How do you grip a surface that offers mostly oily side chains? This site on an ester cyclase from Methanolacinia is rich in methionine, leucine, valine and phenylalanine, with a few charges and stretches of loop backbone among them. A binder has to cover the greasy parts without stranding polar groups away from water.

The target sequence: MSDADANREKIKILFERVLNGGNDDYLDELIAADYIEHNPVPGQEPGAEGVKIKLKDLRAAFPDIRFFPAETVAEGDLVAVRYHWEATHNGPFMGLAPTGKKVSVNGMDFYRFKNGKLAEHWDCADMLGLMVQLKVFRV

The starting binder, a nanobody: EVQLVESGGGLVQAGESLRLSCAASGSVSGYYMMGWYRQPPGKQREGVAAIFNDGSTIYAESVKGRFAISKANAKNTVYLQMNSLRPEDTAVYYCKVFLWLTGYWGQGTQVTVSS

Predicted complex (target, then binder):
């Protein structure tokens, strides 16, 4: 198994066990001590702790959230994933009371690995599309 | 806690321009979006324009081409340039900042457009 194949498998486990499975303590095994989030949410803490808080907040706002990875490309120390997630808005989010609206959000993530651990992450999720679906800005 | 202060409202004649500003103070470590809402007399509050931290913008259809939102990166301040004002633009204009879980409203500034 190449390093790229092993890294791809670790991202599959991230989606299955952490994002969809709720086993967030697994992030302590997957994420490097010097982890860099390049696209943090406002106020995100560094490291695995910041990721755990982000996911907890997402699940509080969207209790039925599910992530659907579509395509994964691994080359060298990078893994890229095209995905979407689906949910119902049933908790506090951006100062909104629950709206009950169903949402589908497209995203693309880049992951860089060092020494078999996730060291860097870039997140590009369609937050504008999410805000439109939630009617945050109704025209 | 974040405090928002709007300014620049007033009374103008139709066809004239106004520029609103909104300054966010307090502990702001980042935001997704800042924007302007308005509440016309006897009506519900409605979105007018918003600007994201990456500079992308959205506008209500009724103000496209007349209003322009912009920001000053150094001070967490947004501006609303309102051109070709109409009497139906009369409203209290509110600034709002959108964070990850919460948001904050300003107190509002009155804009009155007479014919």
């Amino acid at each position: 198994m190449s390093d790229a194949d092993a890294n791809r498998e670790k991202i599959k486990i991230l989606f299955e066990r952490v994002l969809n499975g709720g086993n967030d303590d697994y992030l302590d095994e997957l994420i490097a001590a010097d982890y860099i989030e390049h696209n943090p949410v406002p106020g995100q803490e560094p490291g695995a702790e910041g990721v755990k808080i982000k996911l907890k907040d997402l699940r509080a706002a969207f209790p039925d959230i599910r992530f659907f990875p579509a395509e994964t490309v691994a080359e060298g120390d990078l893994v890229a994933v095209r995905y979407h997630w689906e949910a119902t808005h049933n908790g506090p989010f951006m100062g909104l009371a629950p709206t009950g609206k169903k949402v589908s959000v497209n995203g693309m993530d880049f992951y860089r690995f060092k020494n078999g651990k996730l060291a860097e992450h870039w997140d590009c999720a369609d937050m504008l599309g999410l805000m439109v679906q939630l009617k945050v800005f109704r025209v | 806690e974040v405090q928002l202060v709007e300014s620049g409202g007033g009374l103008v004649q139709a066809g004239e321009s106004l520029r609103l500003s909104c300054a966010a103070s307090g502990s702001v470590s980042g935001y997704y979006m800042m924007g302007w809402y308005r509440q016309p007399p006897g009506k519900q509050r409605e979105g007018v324009a918003a600007i994201f931290n990456d500079g992308s913008t959205i506008y209500a259809e009724s103000v496209k081409g007349r209003f322009a939102i912009s920001k000053a990166n150094a001070k967490n301040t947004v501006y609303l340039q309102m051109n070709s004002l109409r009497p139906e633009d009369t409203a209290v204009y509110y600034c709002k900042v959108f964070l990850w879980l919460t948001g904050y409203w300003g107190q509002g500034t009155q804009v009155t457009v007479s014919s």

Every structure and binding effect here is computed, and none is measured. Numbering runs sequentially along each chain and follows no antibody scheme. Each variant makes replacements in the best binder so far, called the incumbent.

## Position 101

Problem: Leu101, in the binder's CDR3 loop, rests against target Asp57 and makes backbone hydrogen bonds to target Met94 and Gly95. What comes of changing leucine 101 to alanine?

Solution: The variant is predicted to bind more tightly and becomes the incumbent. Ala101 keeps all but the Gly95 bond, while neighbouring Trp100 moves a hydrogen bond from target Asp57 to the backbone of target Lys54. A smaller neighbour may let the tryptophan settle better.

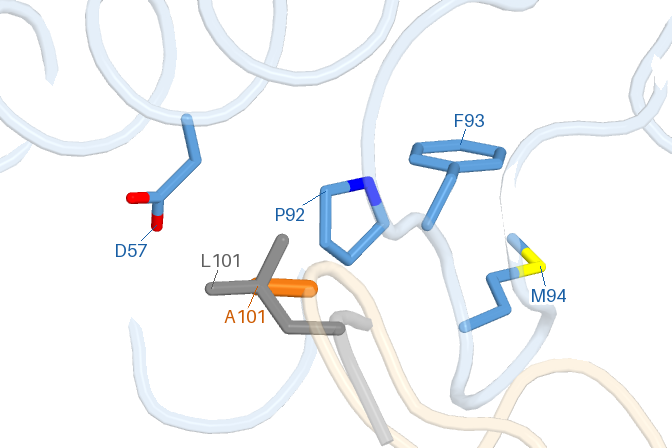
Leucine 101 to alanine, with the old side chain gray, the new one orange, and target Asp57, Pro92, Phe93 and Met94 blue. In every panel, a dashed line is a polar contact in that particular model; the text goes by what most predictions agree on, which may be fewer bonds.

## Position 32

Problem: Tyr32, in CDR1, lies against target Val41, Pro42, Met94 and Met127. How does tyrosine 32 to lysine fare?

Solution: The modelled interaction gets weaker. Lys32 keeps only Met94, and hydrogen bonds from binder Ser29 and Ala101 disappear. A charge probably suits this nonpolar patch poorly.

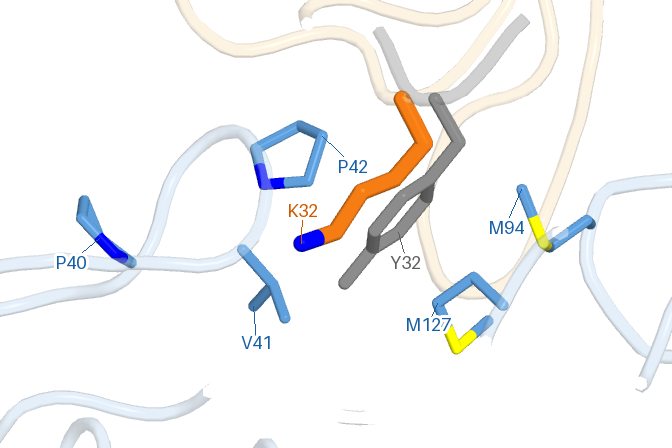
Tyrosine 32 to lysine, beside target Val41, Pro42, Met94 and Met127.

## Positions 32, 59 and 102

Problem: Binder Tyr32 covers that same patch, Tyr59 grazes target Val139, and Thr102 skims target Met94 and Gly95. What about tyrosine 32 to phenylalanine, tyrosine 59 to phenylalanine and threonine 102 to valine?

Solution: The variant scores far below the incumbent, with no reliable placement on the target. Each replacement removes a hydroxyl, but which loss matters is unresolved.

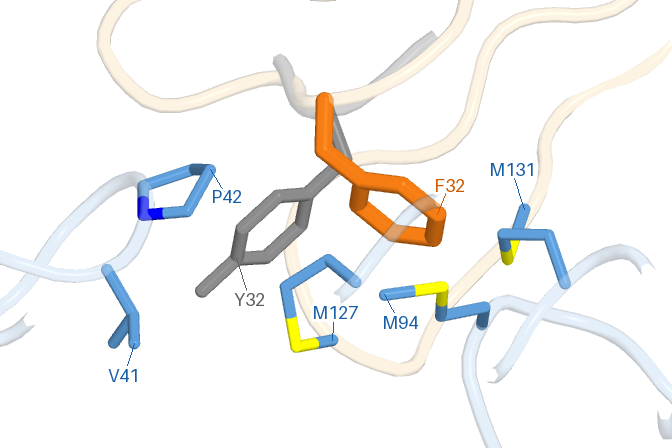
Tyrosine 32 to phenylalanine, overlaid on the earlier pose near target Val41, Pro42, Met94 and Met127.

## Positions 29, 32 and 102

Problem: Binder Ser29 hydrogen-bonds to the backbone of target Gly43, while Tyr32 and Thr102 sit as before. What follows from serine 29 to threonine, tyrosine 32 to methionine and threonine 102 to aspartate?

Solution: The predicted effect is positive, and all three carry forward. Their contacts persist, binder Phe52 gains target Met127, and Ala101 regains its bond to target Gly95. Flexible methionine may fit the patch better, though the credit cannot be divided.

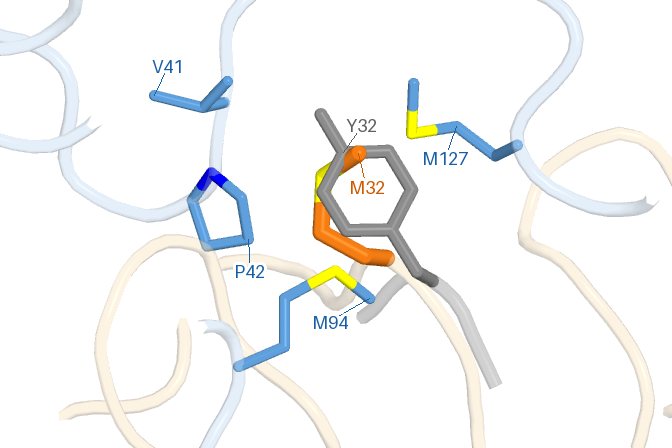
Tyrosine 32 to methionine, among target Val41, Pro42, Met94 and Met127.

## Position 52

Problem: Phe52, in CDR2, leans on the target's helical Met127, Leu128 and Met131. What does phenylalanine 52 to tryptophan do?

Solution: Predicted binding is much weaker. Trp52 loses Met131 and, despite new contacts elsewhere, binder Thr29 and Trp100 lose hydrogen bonds to target Gly43 and Met94. The larger ring may shift the whole binder.

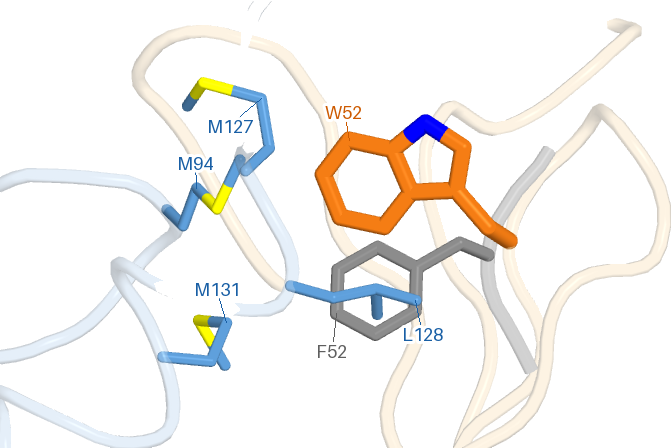
Phenylalanine 52 to tryptophan, beside target Met127, Leu128 and Met131.

## Position 58

Problem: Ile58, also in CDR2, touches target Leu128 and Phe137. What happens with isoleucine 58 to lysine?

Solution: The predicted effect is strongly negative, and no dependable complex emerges. Burying a charge between these hydrophobic residues is probably costly.

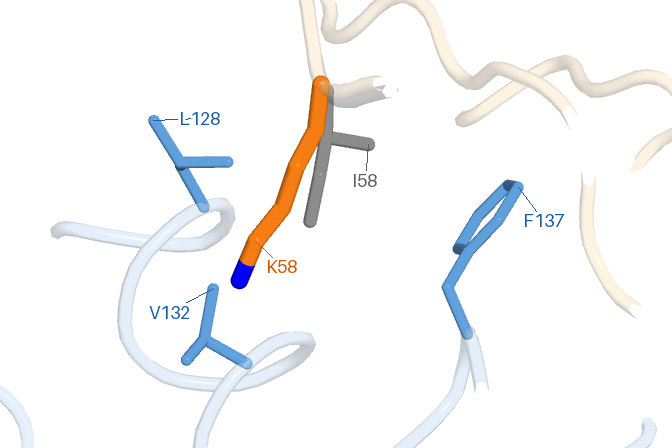
Isoleucine 58 to lysine, overlaid on the earlier pose near target Leu128, Val132 and Phe137.

## Positions 32, 33 and 102

Problem: Binder Met32 covers the patch around target Val41, Met33 meets target Met131, and Asp102 brushes target Met94 and Gly95. How do methionine 32 to tyrosine, methionine 33 to valine and aspartate 102 to leucine fare?

Solution: Together they score far below the incumbent. Tyr32 misses Val41, Val33 hardly reaches Met131, and hydrogen bonds to target Gly43 and Gly95 vanish. Undoing part of the earlier gain may contribute.

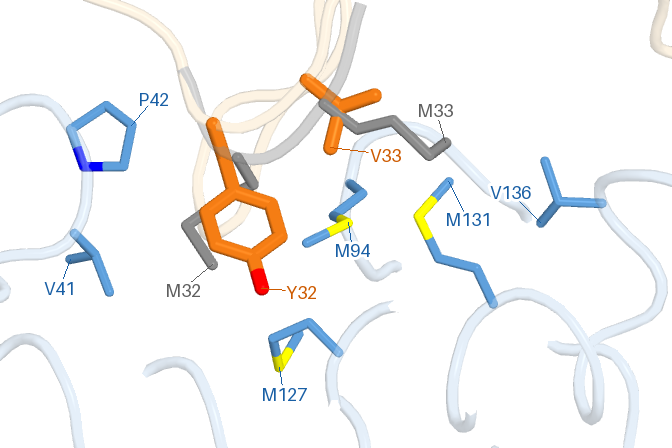
Methionine 32 to tyrosine and methionine 33 to valine, near target Val41, Pro42, Met127 and Met131.

## Position 52 again

Problem: Binder Phe52 still spans target Met127, Leu128 and Met131. What about phenylalanine 52 to valine?

Solution: Predicted binding is about the same, so the incumbent stays. Val52 touches only Met131, suggesting that this position tolerates lost contact better than added bulk.

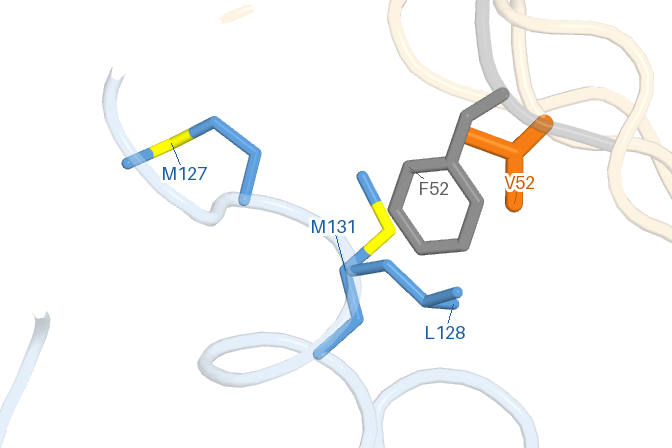
Phenylalanine 52 to valine, beside target Met127, Leu128 and Met131.

## Position 102

Problem: Binder Asp102 only just reaches target Met94 and Gly95. What comes of aspartate 102 to glutamate?

Solution: The variant scores roughly level with the incumbent, and aspartate stays. Glutamate makes the same glancing contact with the same charge, so its extra length probably matters little.

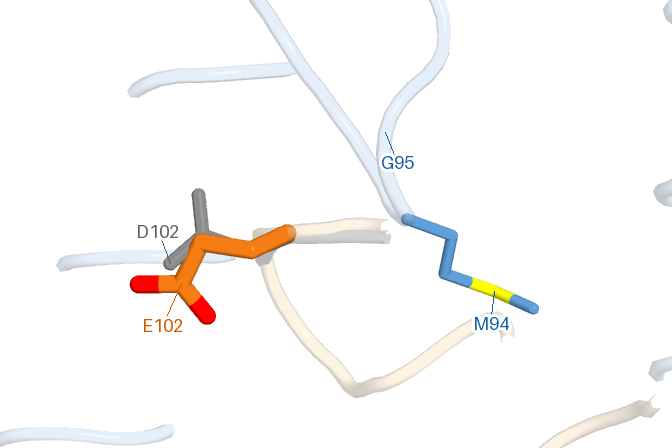
Aspartate 102 to glutamate, near target Met94 and Gly95.

## Positions 31, 101 and 103

Problem: Binder Tyr31 grazes target Pro42. Ala101 touches target Asp57 and bonds to target Met94 and Gly95, which binder Gly103 skims. What follows from tyrosine 31 to leucine, alanine 101 to methionine and glycine 103 to tyrosine?

Solution: The modelled interaction gets far weaker. Leu31 has no lasting contact. Met101 gains target Phe93 and Tyr103 rests on Gly95, but the backbone bonds at 101 are gone. Added bulk may displace CDR3.

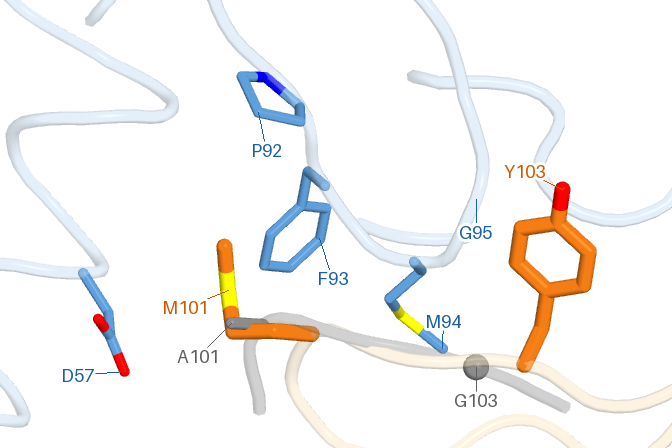
Alanine 101 to methionine and glycine 103 to tyrosine, near target Asp57, Phe93, Met94 and Gly95.

## Positions 57, 98 and 103

Problem: Binder Thr57 brushes target Leu128, Phe98 presses on target Met94 and Val136, and Gly103 sits as before. What about threonine 57 to serine, phenylalanine 98 to tyrosine and glycine 103 to tyrosine?

Solution: This variant is predicted to bind much more weakly. Tyr98 keeps its partners and Tyr103 meets target Gly95, but binder Ile58 loses Leu128 and Trp100 loses target Phe93. Tyr103, shared with the previous variant, is a suspect but is not tested alone.

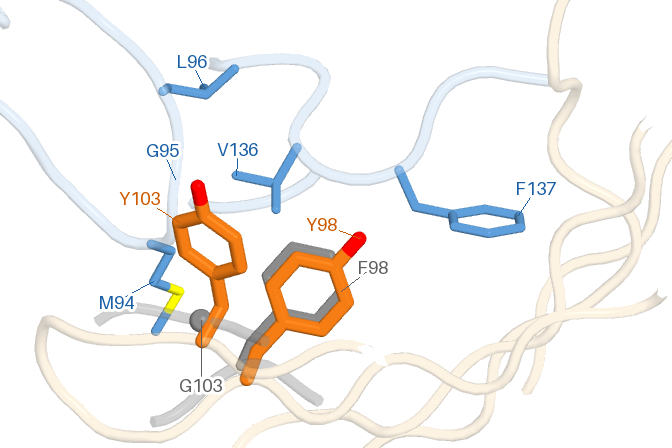
Phenylalanine 98 to tyrosine and glycine 103 to tyrosine, near target Met94, Gly95 and Val136.

## Positions 33, 99 and 102

Problem: Binder Met33 touches target Met131, Leu99 touches target Pro42, and Asp102 skims target Met94 and Gly95. How do methionine 33 to tryptophan, leucine 99 to phenylalanine and aspartate 102 to tyrosine fare?

Solution: The predicted effect is large and negative. Trp33 adds Met94, but binder Met32 loses target Val41 and Met127, and Thr29 loses its hydrogen bond. The new rings may crowd CDR1 out of position.

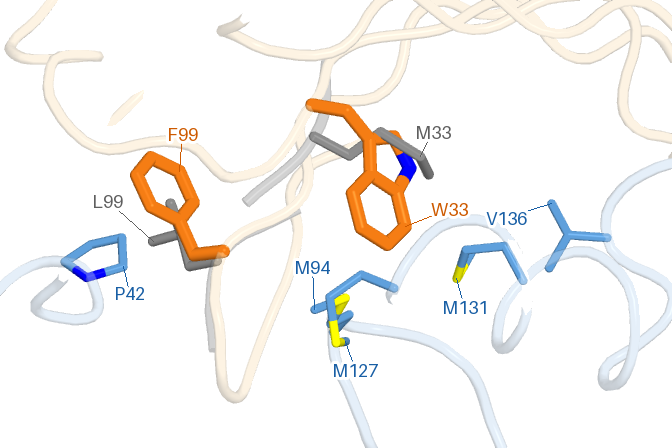
Methionine 33 to tryptophan and leucine 99 to phenylalanine, near target Pro42, Met94 and Met131.

## Positions 29, 50 and 98

Problem: Binder Thr29 bonds to target Gly43, Ala50 meets target Phe137, and Phe98 contacts target Met94 and Val136. What comes of threonine 29 to arginine, alanine 50 to lysine and phenylalanine 98 to tryptophan?

Solution: The variant scores far below the incumbent, and its position is uncertain. Crowding or buried charge is plausible, but there are no trustworthy contacts to check.

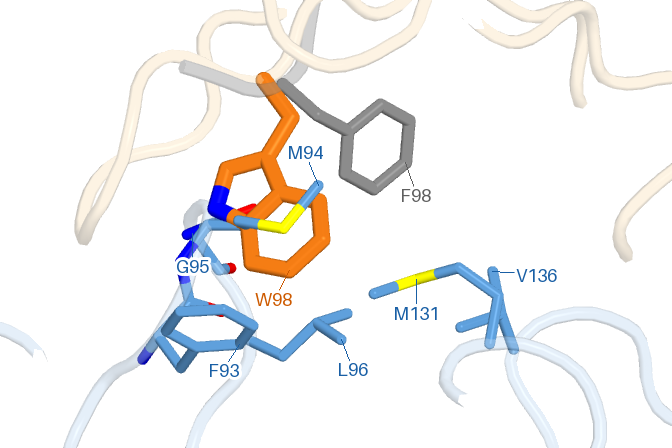
Phenylalanine 98 to tryptophan, overlaid on the earlier pose near target Met94, Met131 and Val136.

## Positions 31, 50 and 100

Problem: Binder Tyr31 grazes target Pro42, Ala50 meets target Phe137, and Trp100 nestles among target Val41, Lys54, Asp57, Leu58 and Phe93. What about tyrosine 31 to methionine, alanine 50 to tryptophan and tryptophan 100 to glutamine?

Solution: Modelled binding weakens sharply, leaving no convincing arrangement. Removing one large ring or inserting another could be responsible.

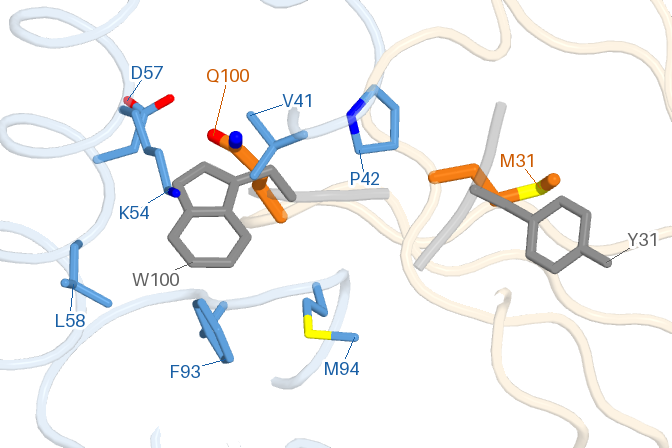
Tryptophan 100 to glutamine and tyrosine 31 to methionine, overlaid on the earlier pose near target Pro42, Lys54, Leu58 and Phe93.

## Position 100

Problem: Besides filling that pocket, binder Trp100 hydrogen-bonds to the backbones of target Lys54 and Met94. What does tryptophan 100 to glutamine do alone?

Solution: The predicted effect is again strongly negative, with no reliable complex. Glutamine can donate a hydrogen bond, so the missing ingredient is probably tryptophan's broad nonpolar face.

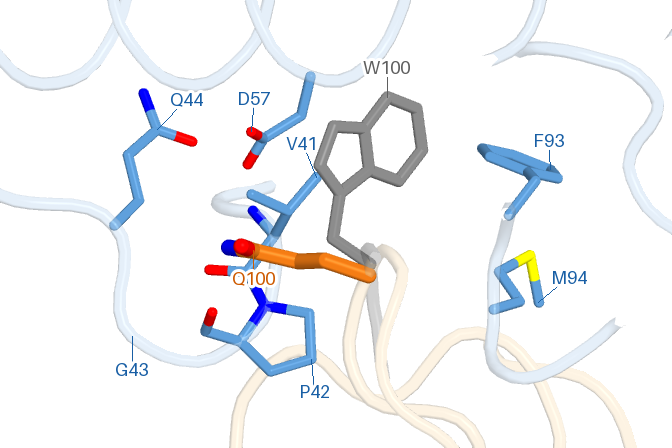
Tryptophan 100 to glutamine, overlaid on the earlier pose near target Val41, Asp57, Phe93 and Met94.

## Positions 33, 59 and 101

Problem: Binder Met33 touches target Met131, Tyr59 now lacks a steady partner, and Ala101 engages target Asp57, Met94 and Gly95. What follows from methionine 33 to alanine, tyrosine 59 to leucine and alanine 101 to valine?

Solution: The modelled interaction gets stronger, making this the incumbent. Ala33 gives up its contact, Leu59 brushes target Val139, and Val101 keeps alanine's partners. Binder Glu61 gains a backbone bond to target Arg138, though that also appears in much lower-scoring variants. The contacts single out no cause.

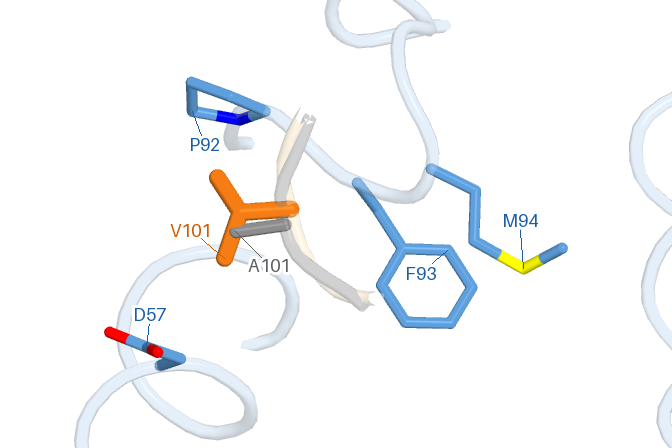
Alanine 101 to valine, beside target Asp57, Pro92, Phe93 and Met94.

## Positions 32, 58 and 100

Problem: Binder Met32 covers the patch around target Val41, Ile58 touches target Leu128 and Phe137, and Trp100 fills its pocket. How do methionine 32 to glycine, isoleucine 58 to valine and tryptophan 100 to leucine fare?

Solution: The variant is predicted to bind far more weakly and cannot be placed with confidence. Shrinking all three probably removes too much packing surface.

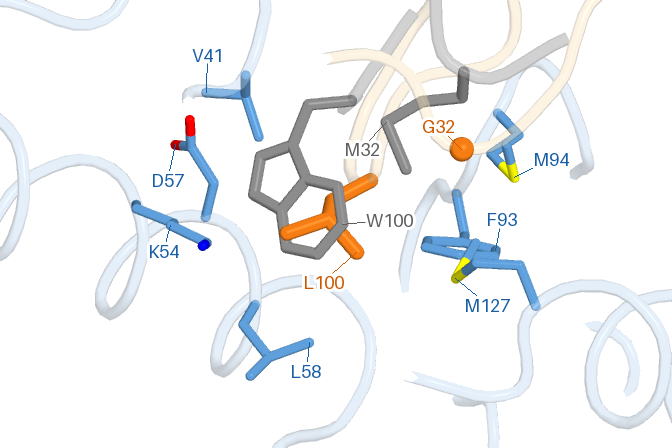
Tryptophan 100 to leucine and methionine 32 to glycine, overlaid on the earlier pose near target Val41, Leu58, Phe93 and Met127.

## What this target wants

The best design carries Thr29, Met32, Ala33, Leu59, Val101 and Asp102. It scores far above the start, and its interface is confidently predicted.

Its sequence: EVQLVESGGGLVQAGESLRLSCAASGSVTGYMAMGWYRQPPGKQREGVAAIFNDGSTILAESVKGRFAISKANAKNTVYLQMNSLRPEDTAVYYCKVFLWVDGYWGQGTQVTVSS

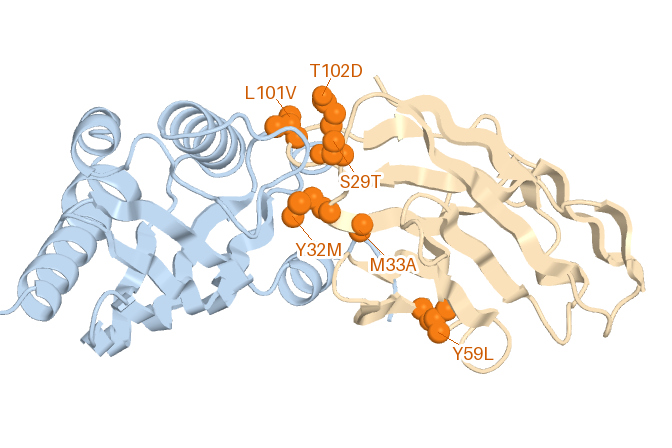
The final complex, with the target pale blue, the binder pale orange and side chains that differ from the start as orange spheres.

The predictions favor tryptophan at binder position 100, seated among target Val41, Lys54, Asp57, Leu58 and Phe93. Beside it they favor a compact residue at 101, alanine or valine, with CDR3 backbone bonded to target Met94 and Gly95.

Around that anchor, they favor nonpolar side chains: methionine at 32 against target Val41, Pro42, Met94 and Met127, isoleucine at 58 against target Leu128 and Phe137, and phenylalanine or valine at 52. The best design also keeps Ala50, Phe98 and a small hydroxyl side chain at 29, though none is tested alone.

The predictions argue against lysine at 32 or 58, tryptophan at 52 and glutamine at 100. Combinations that add bulk at 33, 50, 98 or 103 also score poorly. On this surface, extra contacts seem to count for little when the surrounding packing and hydrogen bonds give way.